Designing a minibinder against the mini-circle protein

The target is the mini-circle protein from Microbacteriaceae, and the sequence used here may represent just one domain of it. The site of interest combines helices and loops, and presents both aromatic and acidic side chains to a 69-residue minibinder. All structures and effects described here come from computational prediction, and no binding has been measured.

Target sequence: MTIPKDLLLATLGAQRRRVLDTLDGLPTEALTRSAVPSGWSPLGMVRHLTLDVERFWFQGVVAGEALDLPTDDEVWHPSPFPSRRQILDDHEAAAARSDRIIESTALDARPSSRALALYPWAPDRSLLETVLHVITETATHAGHLDVGRELVDGHQHLVLTEFTDGS

Starting binder sequence: SRFSRALANAMGEYLGGAPPTAKKRIFEETTAQSTDEARRRALRRLLREEGVSERTSDELIDAVWRALE

Folding the sequences together gives this model.
């Protein structure tokens, strides 16, 4: 039985689009400010998904590239904050690179000895397991962004409103 | 080393959602310890600092040492 890579790529792509959709219609000020006590902003979250998730797992662990890993502060609270356009362009470029790596790598391939030497804390997992992890993390953060969006302007994605009209 | 690989794999199983830099810190500080007792203490402390539940921490720590048997 062969697991189709097209299904994995489509599923991950859908989660990435879900993330980006939560930003539509937010004023610029809201994109770089936190509405939650944990302190993340919507654009900080997109940076996290770009740098800690897309680049780290696919370029670093799967492809074995030596990355200059940013600190948490550089990811979440850059100073100055890059523009919305730059952050979204960087995410798109990382996502495109991820897709090329997934397309060119066998689903049962494990990290090379070079990759594990560069990232010795990374688990020895197949590409399939890595893609499933990235889908899961991206979907989880899309949910965080949904709640954060509601806190900013009341937009409610998938939240059922009690219907109280007695007519 | 056997310990390093066991630790990395257990972190992958139990800490899949943690940031790469948090996993790096846990790995480096735990592996810097010189005895099994010190490694176990460091690992539990670092997991607590990252907000990992006591149940998940217990399972992770058990998985590490079970892999070394």
């Amino acid at each position: 039985m062969t697991i189709p890579k097209d299904l994995l790529l489509a599923t991950l792509g859908a989660q990435r689009r879900r993330v980006l959709d939560t930003l539509d219609g937010l004023p610029t000020e809201a994109l770089t400010r936190s509405a939650v006590p944990s302190g993340w902003s919507p654009l900080g979250m997109v940076r996290h998904l770009t740098l800690d998730v897309e680049r780290f797992w696919f370029q670093g662990v799967v492809a074995g590239e030596a990355l200059d890993l940013p600190t948490d502060d550089e990811v979440w609270h850059p100073s100055p904050f890059p523009s919305r356009r730059q952050i979204l362009d960087d995410h798109e470029a990382a996502a495109a690179r991820s897709d090329r790596i997934i397309e060119s790598t066998a689903l049962d391939a494990r990290p090379s000895s070079r990759a594990l030497a560069l990232y010795p804390w990374a688990p020895d997992r197949s590409l399939l397991e890595t893609v499933l992890h990235v889908i899961t993390e991206t979907a989880t953060h899309a949910g965080h962004l949904d709640v954060g969006r509601e806190l900013v302007d009341g937009h409610q994605h998938l939240v059922l409103t009690e219907f109280t009209d007695g007519s | 080393s056997r310990f390093s690989r066991a630790l990395a794999n257990a972190m992958g199983e139990y800490l899949g959602g943690a940031p790469p830099t948090a996993k790096k810190r846990i790995f480096e500080e735990t592996t810097a310890q010189s005895t099994d007792e010190a490694r176990r203490r460091a690992l539990r402390r670092l997991l607590r600092e990252e907000g990992v539940s006591e149940r998940t921490s217990d399972e992770l720590i058990d998985a590490v040492w079970r892999a070394l048997e």

One side of the site is a target loop running from Tyr119 to Arg125, with Leu116 nearby. Binder residues Ala8 and Met11 in helix 1, and Lys23, Lys24 and Phe27 in helix 2, gather around this loop's Trp121. Binder Arg5 and Asn9 hydrogen-bond to the loop's backbone, while the backbones of binder Gly12 and Gly16 bond to target Arg125 and His133, respectively. On the other side, the beginning of binder helix 2 meets target Asp52, Phe56 and Asp72.

Each candidate is made from the baseline, meaning the best design so far, and is compared with it. Mutations always refer to the binder.

Candidate 1. Swap in p.Thr21Arg and the binder is predicted to bind much like the baseline. Thr21, in helix 2, hydrogen-bonds to target Asp72. The longer, positively charged arginine forms salt bridges with target Asp52 and Asp72, bonds to the backbone of Pro70, and rests against Thr71 and Asp72. The chemistry suits this acidic patch, yet the added contacts bring no clear benefit here, and the mutation is not kept.

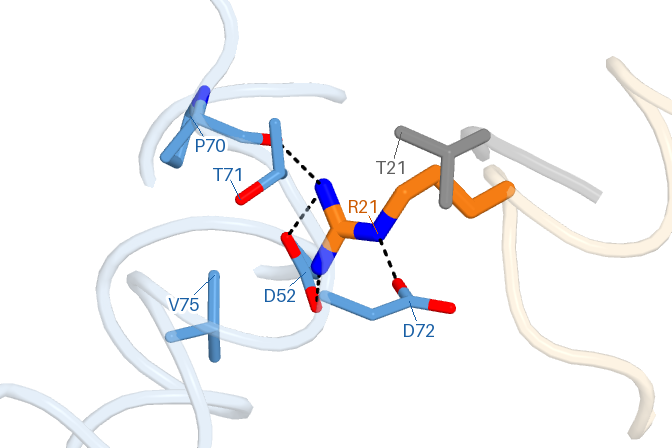
The p.Thr21Arg mutation beside target Asp52, Pro70, Thr71 and Asp72, with the old side chain in gray, the new one in orange and the target's residues in blue. Throughout, dashed lines are the polar contacts of just the one model drawn; the description keeps to bonds found in a majority of the models.

Candidate 2. Carrying p.Gly12Leu/p.Pro20Phe, the binder is expected to attach far less firmly. In the baseline, Gly12 in helix 1 uses its backbone to bond to target Arg125. Pro20 in helix 2 lies against target Asp52 and Phe56, with a backbone hydrogen bond to Trp121. The double mutant has no reliably modelled position on the target. Leucine may crowd a close approach that glycine permits, or phenylalanine may fit poorly beside Asp52, but the two effects cannot be separated. Both mutations are dropped.

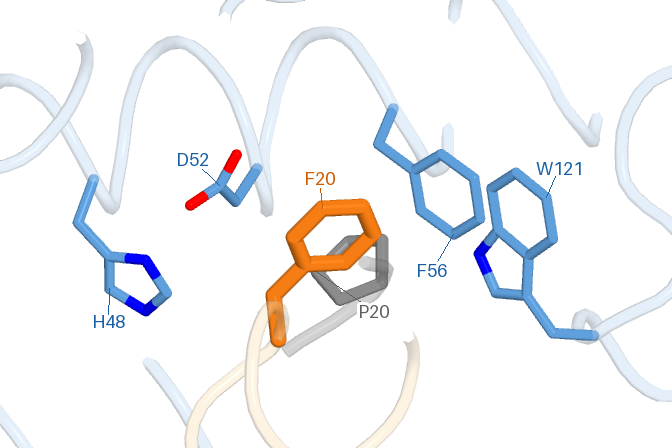
The p.Pro20Phe mutation with target His48, Asp52, Phe56 and Trp121.

Candidate 3. The mutation p.Lys24Leu, when placed in the baseline, leaves predicted binding about where it was. Lys24 in helix 2 lies against target Trp121, and leucine does the same. The contact probably depends on the hydrocarbon portion of the side chain, with little need for the charge. Lys24 is retained.

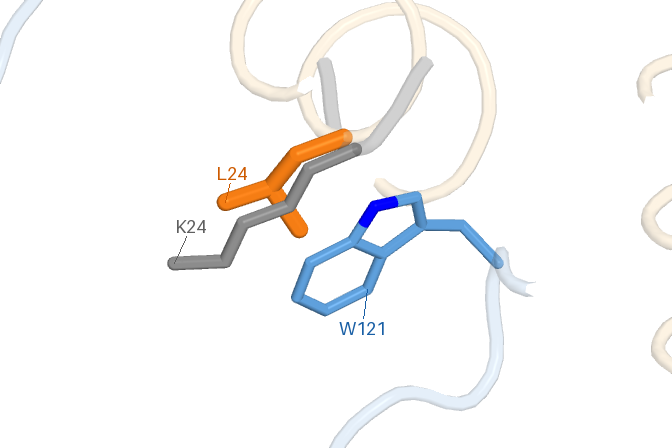
The p.Lys24Leu mutation next to target Trp121.

Candidate 4. If p.Ala8Leu is tested, it is predicted to come out far behind the baseline. Ala8 in helix 1 sets its methyl group against target Trp121. With leucine there, the complex can no longer be modelled with confidence. A larger hydrophobic residue can strengthen a contact only if there is space for it, and here there appears to be too little. Alanine stays.

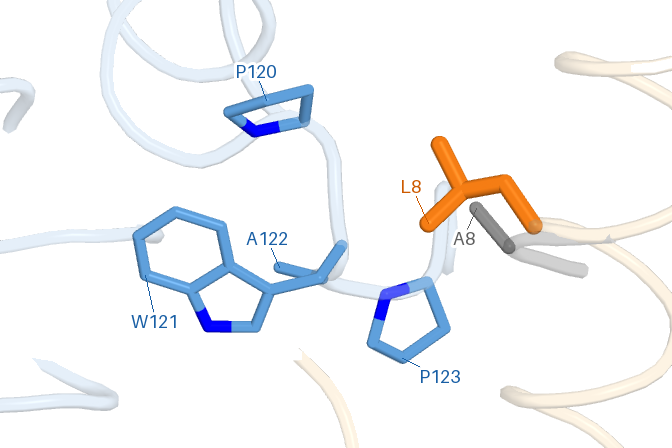
The p.Ala8Leu mutation beside the target segment from Pro120 to Pro123.

Candidate 5. The p.Met11Lys variant shows poorer predicted binding. Met11 in helix 1 offers a flexible, nonpolar surface to target Trp121, whereas lysine gives up that packing and hydrogen-bonds to the tryptophan's backbone. Elsewhere, binder Pro20 loses touch with target Phe56, and binder Thr21 settles against target Asp72. The new bond seems not to repay the lost nonpolar contact and the cost of bringing a charge into the interface. The baseline keeps methionine.

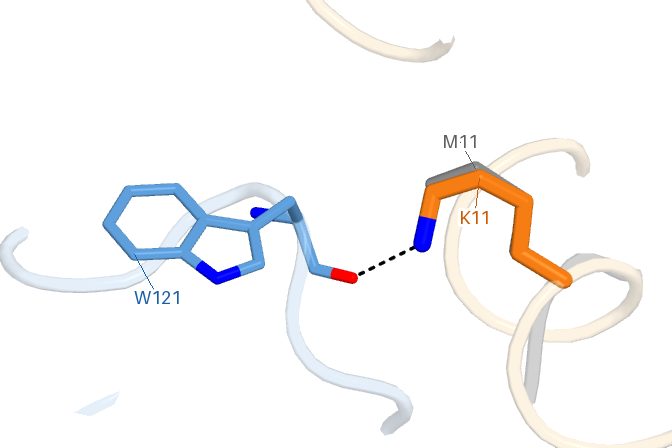
The p.Met11Lys mutation next to target Trp121.

Candidate 6. With p.Pro20Thr, the modelled binder holds the target about as firmly as before. Threonine preserves proline's contact with target Phe56, but not the contact with Asp52 or the backbone bond to Trp121. Its neighbour in the binder, Thr21, gains packing against target Asp72. The proline ring thus appears dispensable at this end of helix 2, although the exchange offers no advantage and is not adopted.

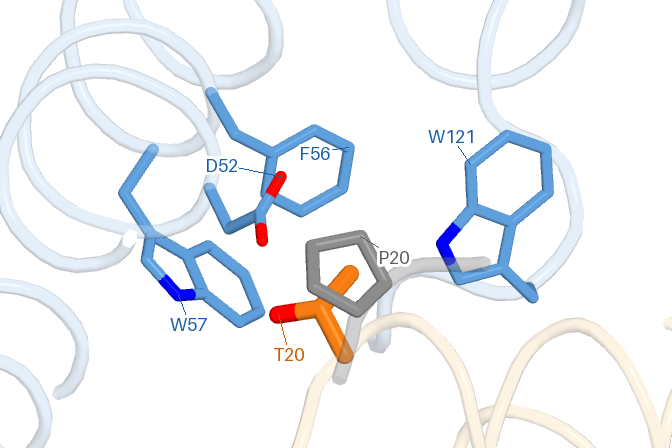
The p.Pro20Thr mutation among target Asp52, Phe56, Trp57 and Trp121.

Candidate 7. Swap in p.Phe27Arg and the result is a much weaker predicted binder. Phe27 in helix 2 covers target Pro120 and Trp121, whose rings make good partners for an aromatic side chain. The arginine variant yields no dependable arrangement of the two proteins. Arginine can stack on tryptophan in some settings, but its length and charge probably suit this nonpolar patch poorly. It is discarded.

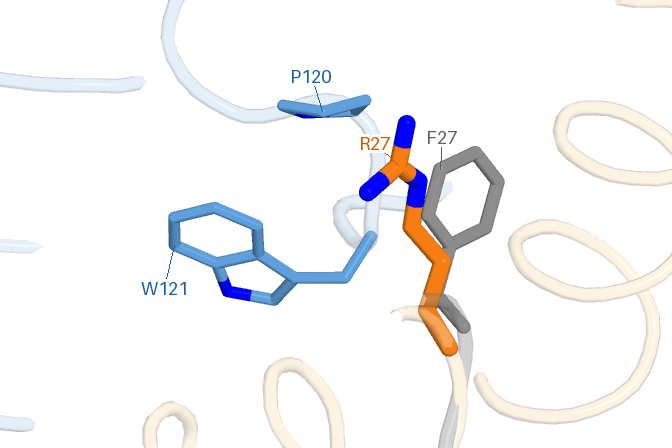
The p.Phe27Arg mutation beside target Pro120 and Trp121.

Candidate 8. Carrying p.Ala18Ser/p.Pro19Asn, the binder is predicted to attach more firmly. Both positions lie in the loop between binder helices 1 and 2. Neither alanine nor serine at position 18 makes a consistent target contact. Pro19 only grazes target Asp72, and Asn19 grazes both Asp72 and His48. Binder Thr21 gains packing against Asp72, while binder Gly16 loses its backbone bond to target His133. These small shifts do not explain the gain. The new residues may help the loop lead into helix 2, but neither can be credited alone. The pair enters the baseline.

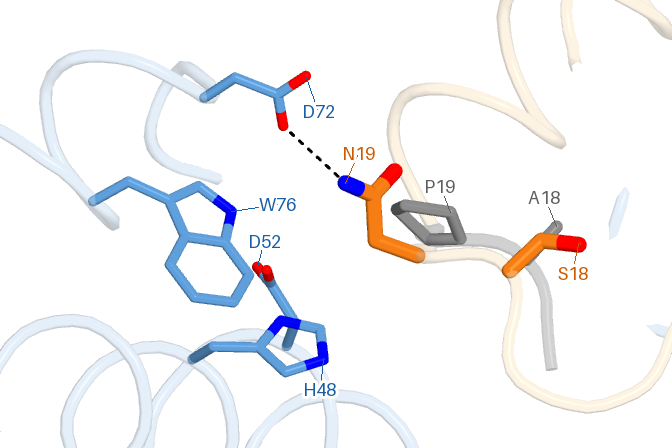
The p.Ala18Ser/p.Pro19Asn mutations near target His48, Asp52, Asp72 and Trp76.

Candidate 9. The mutation p.Ala8Leu, when placed in this new baseline, shifts predicted binding very unfavorably. Once more, replacing the alanine that touches target Trp121 leaves the binder without a credible placement. The altered binder loop has apparently made no extra room at position 8, and leucine is again rejected.

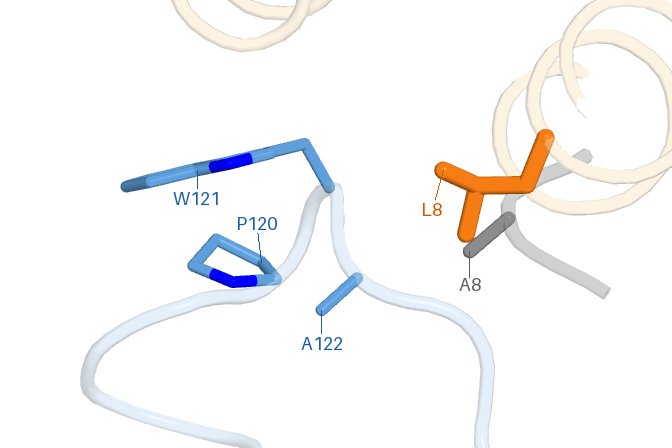
The p.Ala8Leu mutation with target Pro120, Trp121 and Ala122.

Candidate 10. If p.Ala8Gln is tested, the expectation is that it falls far behind the baseline. Glutamine is polar and unbranched near the backbone, so it might in principle bond to the target loop. Instead, the close fit of Ala8 against target Trp121 gives way to an uncertain complex. Since leucine and glutamine differ in chemistry but both exceed alanine in size, bulk is the likelier obstacle. Ala8 remains.

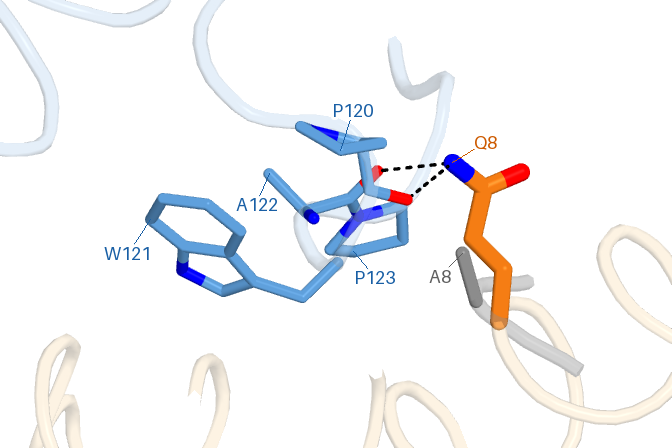
The p.Ala8Gln mutation alongside target Pro120, Trp121, Ala122 and Pro123.

Candidate 11. The p.Ala8His/p.Lys23Val variant shows far poorer binding in the prediction. Histidine puts a ring where the alanine methyl meets target Trp121. Valine, which is less favorable in helices, replaces a helix 2 lysine that now only brushes target Trp121 and His133. No trustworthy binding arrangement emerges. Crowding at position 8 would agree with the earlier candidates, but a contribution from valine cannot be excluded. Neither mutation is kept.

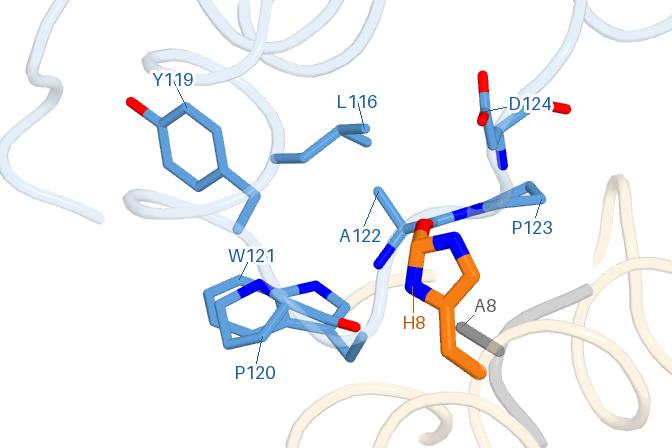
The p.Ala8His mutation with target Leu116 and the loop from Tyr119 to Asp124.

Candidate 12. With p.Pro20Ser, the binder is expected to hold the target with much the same firmness. In this baseline, Pro20 touches target Asp52 and Phe56, and serine maintains only the Phe56 contact. As with threonine, a small hydroxyl-bearing side chain seems to be an adequate substitute that adds nothing. The baseline is unchanged.

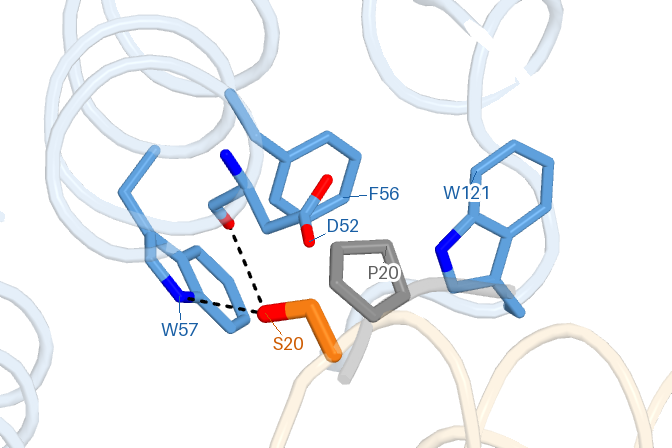
The p.Pro20Ser mutation among target Asp52, Phe56, Trp57 and Trp121.

Candidate 13. Swap in p.Phe27His and computed binding ends up roughly equal to that of the baseline. Like phenylalanine, histidine lies against target Pro120 and Trp121, and it adds a hydrogen bond to the Pro120 backbone. A compact, largely uncharged ring seems to preserve the fit that arginine could not, with the new bond perhaps offsetting a less hydrophobic surface. Phe27 stays in place.

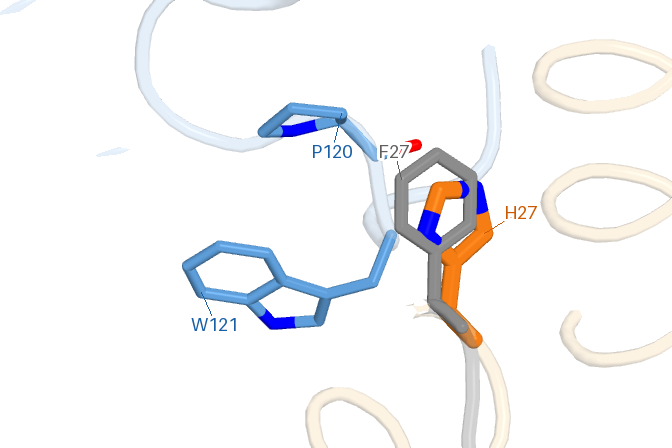
The p.Phe27His mutation next to target Pro120 and Trp121.

Candidate 14. Carrying p.Asn9Asp/p.Phe27Leu, the binder is predicted to attach with about equal firmness. Aspartate at position 9 in helix 1 keeps asparagine's hydrogen bond to the backbone of target Asp124, and leucine takes over the packing on target Pro120 and Trp121. Binder Lys23 gains contact with Trp121, while binder Pro20 parts from target Phe56. Position 27 therefore seems not to require an aromatic ring, though opposing effects of the two mutations could be hidden. The pair is not carried forward.

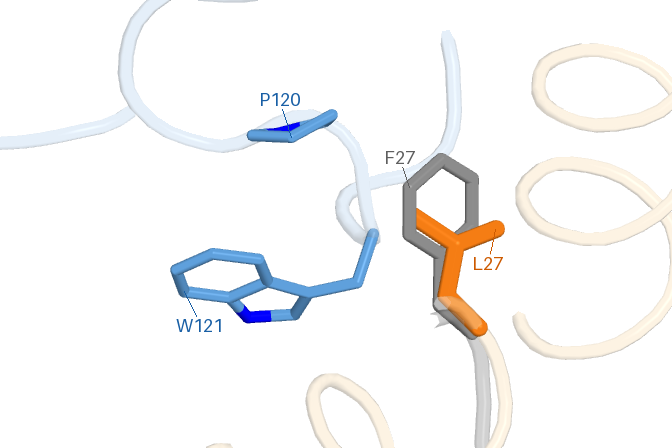
The p.Phe27Leu mutation against target Pro120 and Trp121.

Candidate 15. The mutation p.Thr21Arg, when placed in the baseline containing Ser18 and Asn19, shifts predicted binding favorably. Threonine bonds to and rests on target Asp72. Arginine forms salt bridges with both Asp52 and Asp72, bonds to the Pro70 backbone, and lies along Thr71 and Asp72 of the target. Binder Pro20 also regains its backbone bond to target Trp121. The arginine contacts match those of candidate 1, so they alone cannot explain the different outcome. The changed loop may position helix 2 to use them better, which suggests that a neutral mutation can be worth revisiting after its neighbours change. Arg21 joins the baseline.

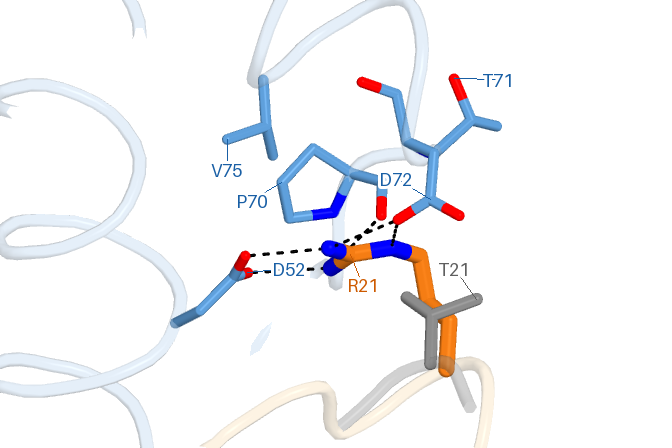
The p.Thr21Arg mutation with target Asp52, Pro70, Thr71, Asp72 and Val75.

Candidate 16. If p.Ala8Tyr is tested, predictions put it far behind the baseline. Tyrosine could conceivably stack on target Trp121, but it is much larger than the alanine that sits there, and the binder's position again becomes unresolved. Aliphatic, polar and aromatic replacements have now all fared alike, strengthening the inference that space is limiting. Alanine is retained.

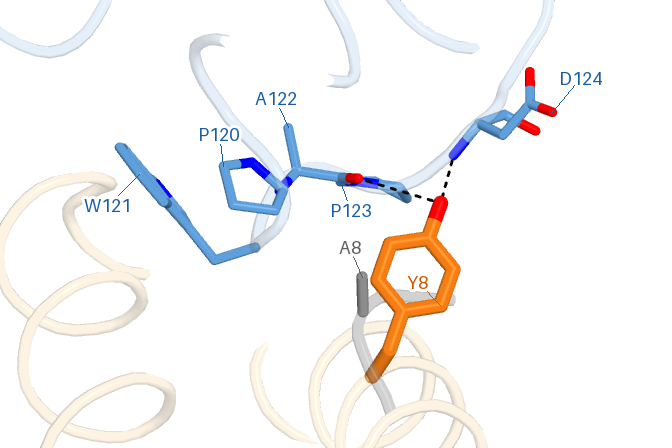
The p.Ala8Tyr mutation beside the target loop from Pro120 to Asp124.

Candidate 17. The p.Pro20His variant shows better predicted binding. Histidine keeps proline's packing on target Asp52 and Phe56 and the backbone bond to Trp121. It also packs against target Trp57 and Trp121 and forms side-chain hydrogen bonds with Asp52 and Trp121. Nearby, the backbone of binder Gly17 bonds to target His133, binder Asn19 settles on target His48, and binder Arg21 trades packing on target Thr71 for packing on Asp52. A polar ring plausibly suits a pocket that is both aromatic and acidic. Serine and threonine have less reach, and phenylalanine, tried only alongside p.Gly12Leu, cannot make these side-chain bonds. His20 is adopted.

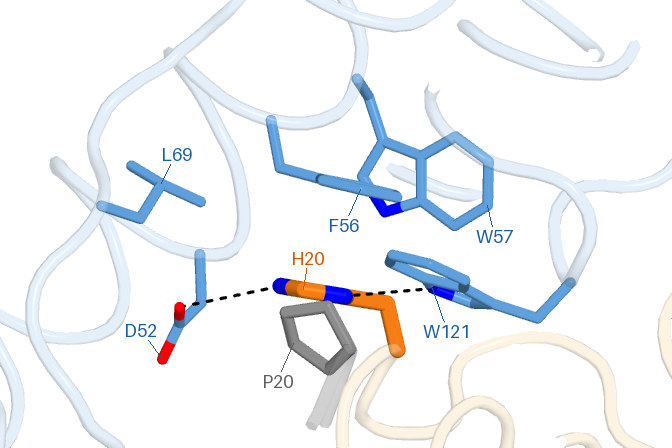
The p.Pro20His mutation among target Asp52, Phe56, Trp57, Leu69 and Trp121.

The best design overall is candidate 17, which carries p.Ala18Ser/p.Pro19Asn/p.Pro20His/p.Thr21Arg. Its interface is modelled with confidence, and its predicted binding is far better than that of the starting binder.

Final binder sequence: SRFSRALANAMGEYLGGSNHRAKKRIFEETTAQSTDEARRRALRRLLREEGVSERTSDELIDAVWRALE

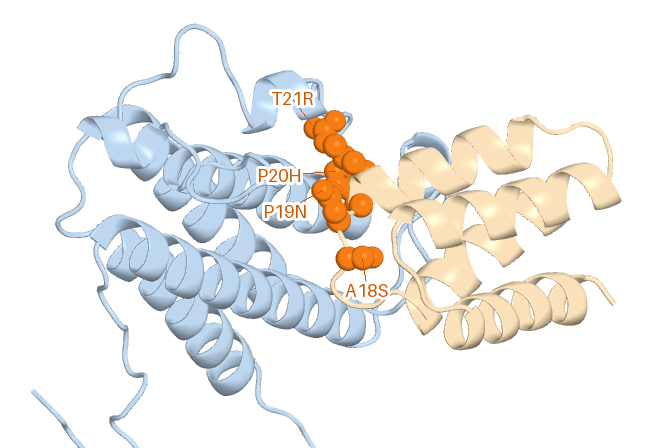
The whole final complex, with the target in pale blue, the binder in pale orange and the side chains that differ from the start as orange spheres.

The predictions favor a binder that fits closely around target Trp121. Binder position 8 is best left as alanine, and position 27 needs a compact packing group such as phenylalanine, histidine or, apparently, leucine. Position 24 accepts lysine or leucine. Methionine is preferred to lysine at position 11, although it is not among the steady contacts of the final complex. Binder Arg5, Asn9 and Gly12 supply hydrogen bonds along the same target loop, with Arg5 also resting on target Leu116.

The predicted gains lie at the binder's connecting loop and the start of helix 2. Here the models favor Ser18 and Asn19 together, a histidine at position 20 that can both pack and hydrogen-bond among target Asp52, Phe56, Trp57 and Trp121, and, with that loop in place, an arginine at position 21 to bridge target Asp52 and Asp72. They argue against added bulk at position 8, lysine at 11, arginine at 27, and the combination of leucine at 12 with phenylalanine at 20.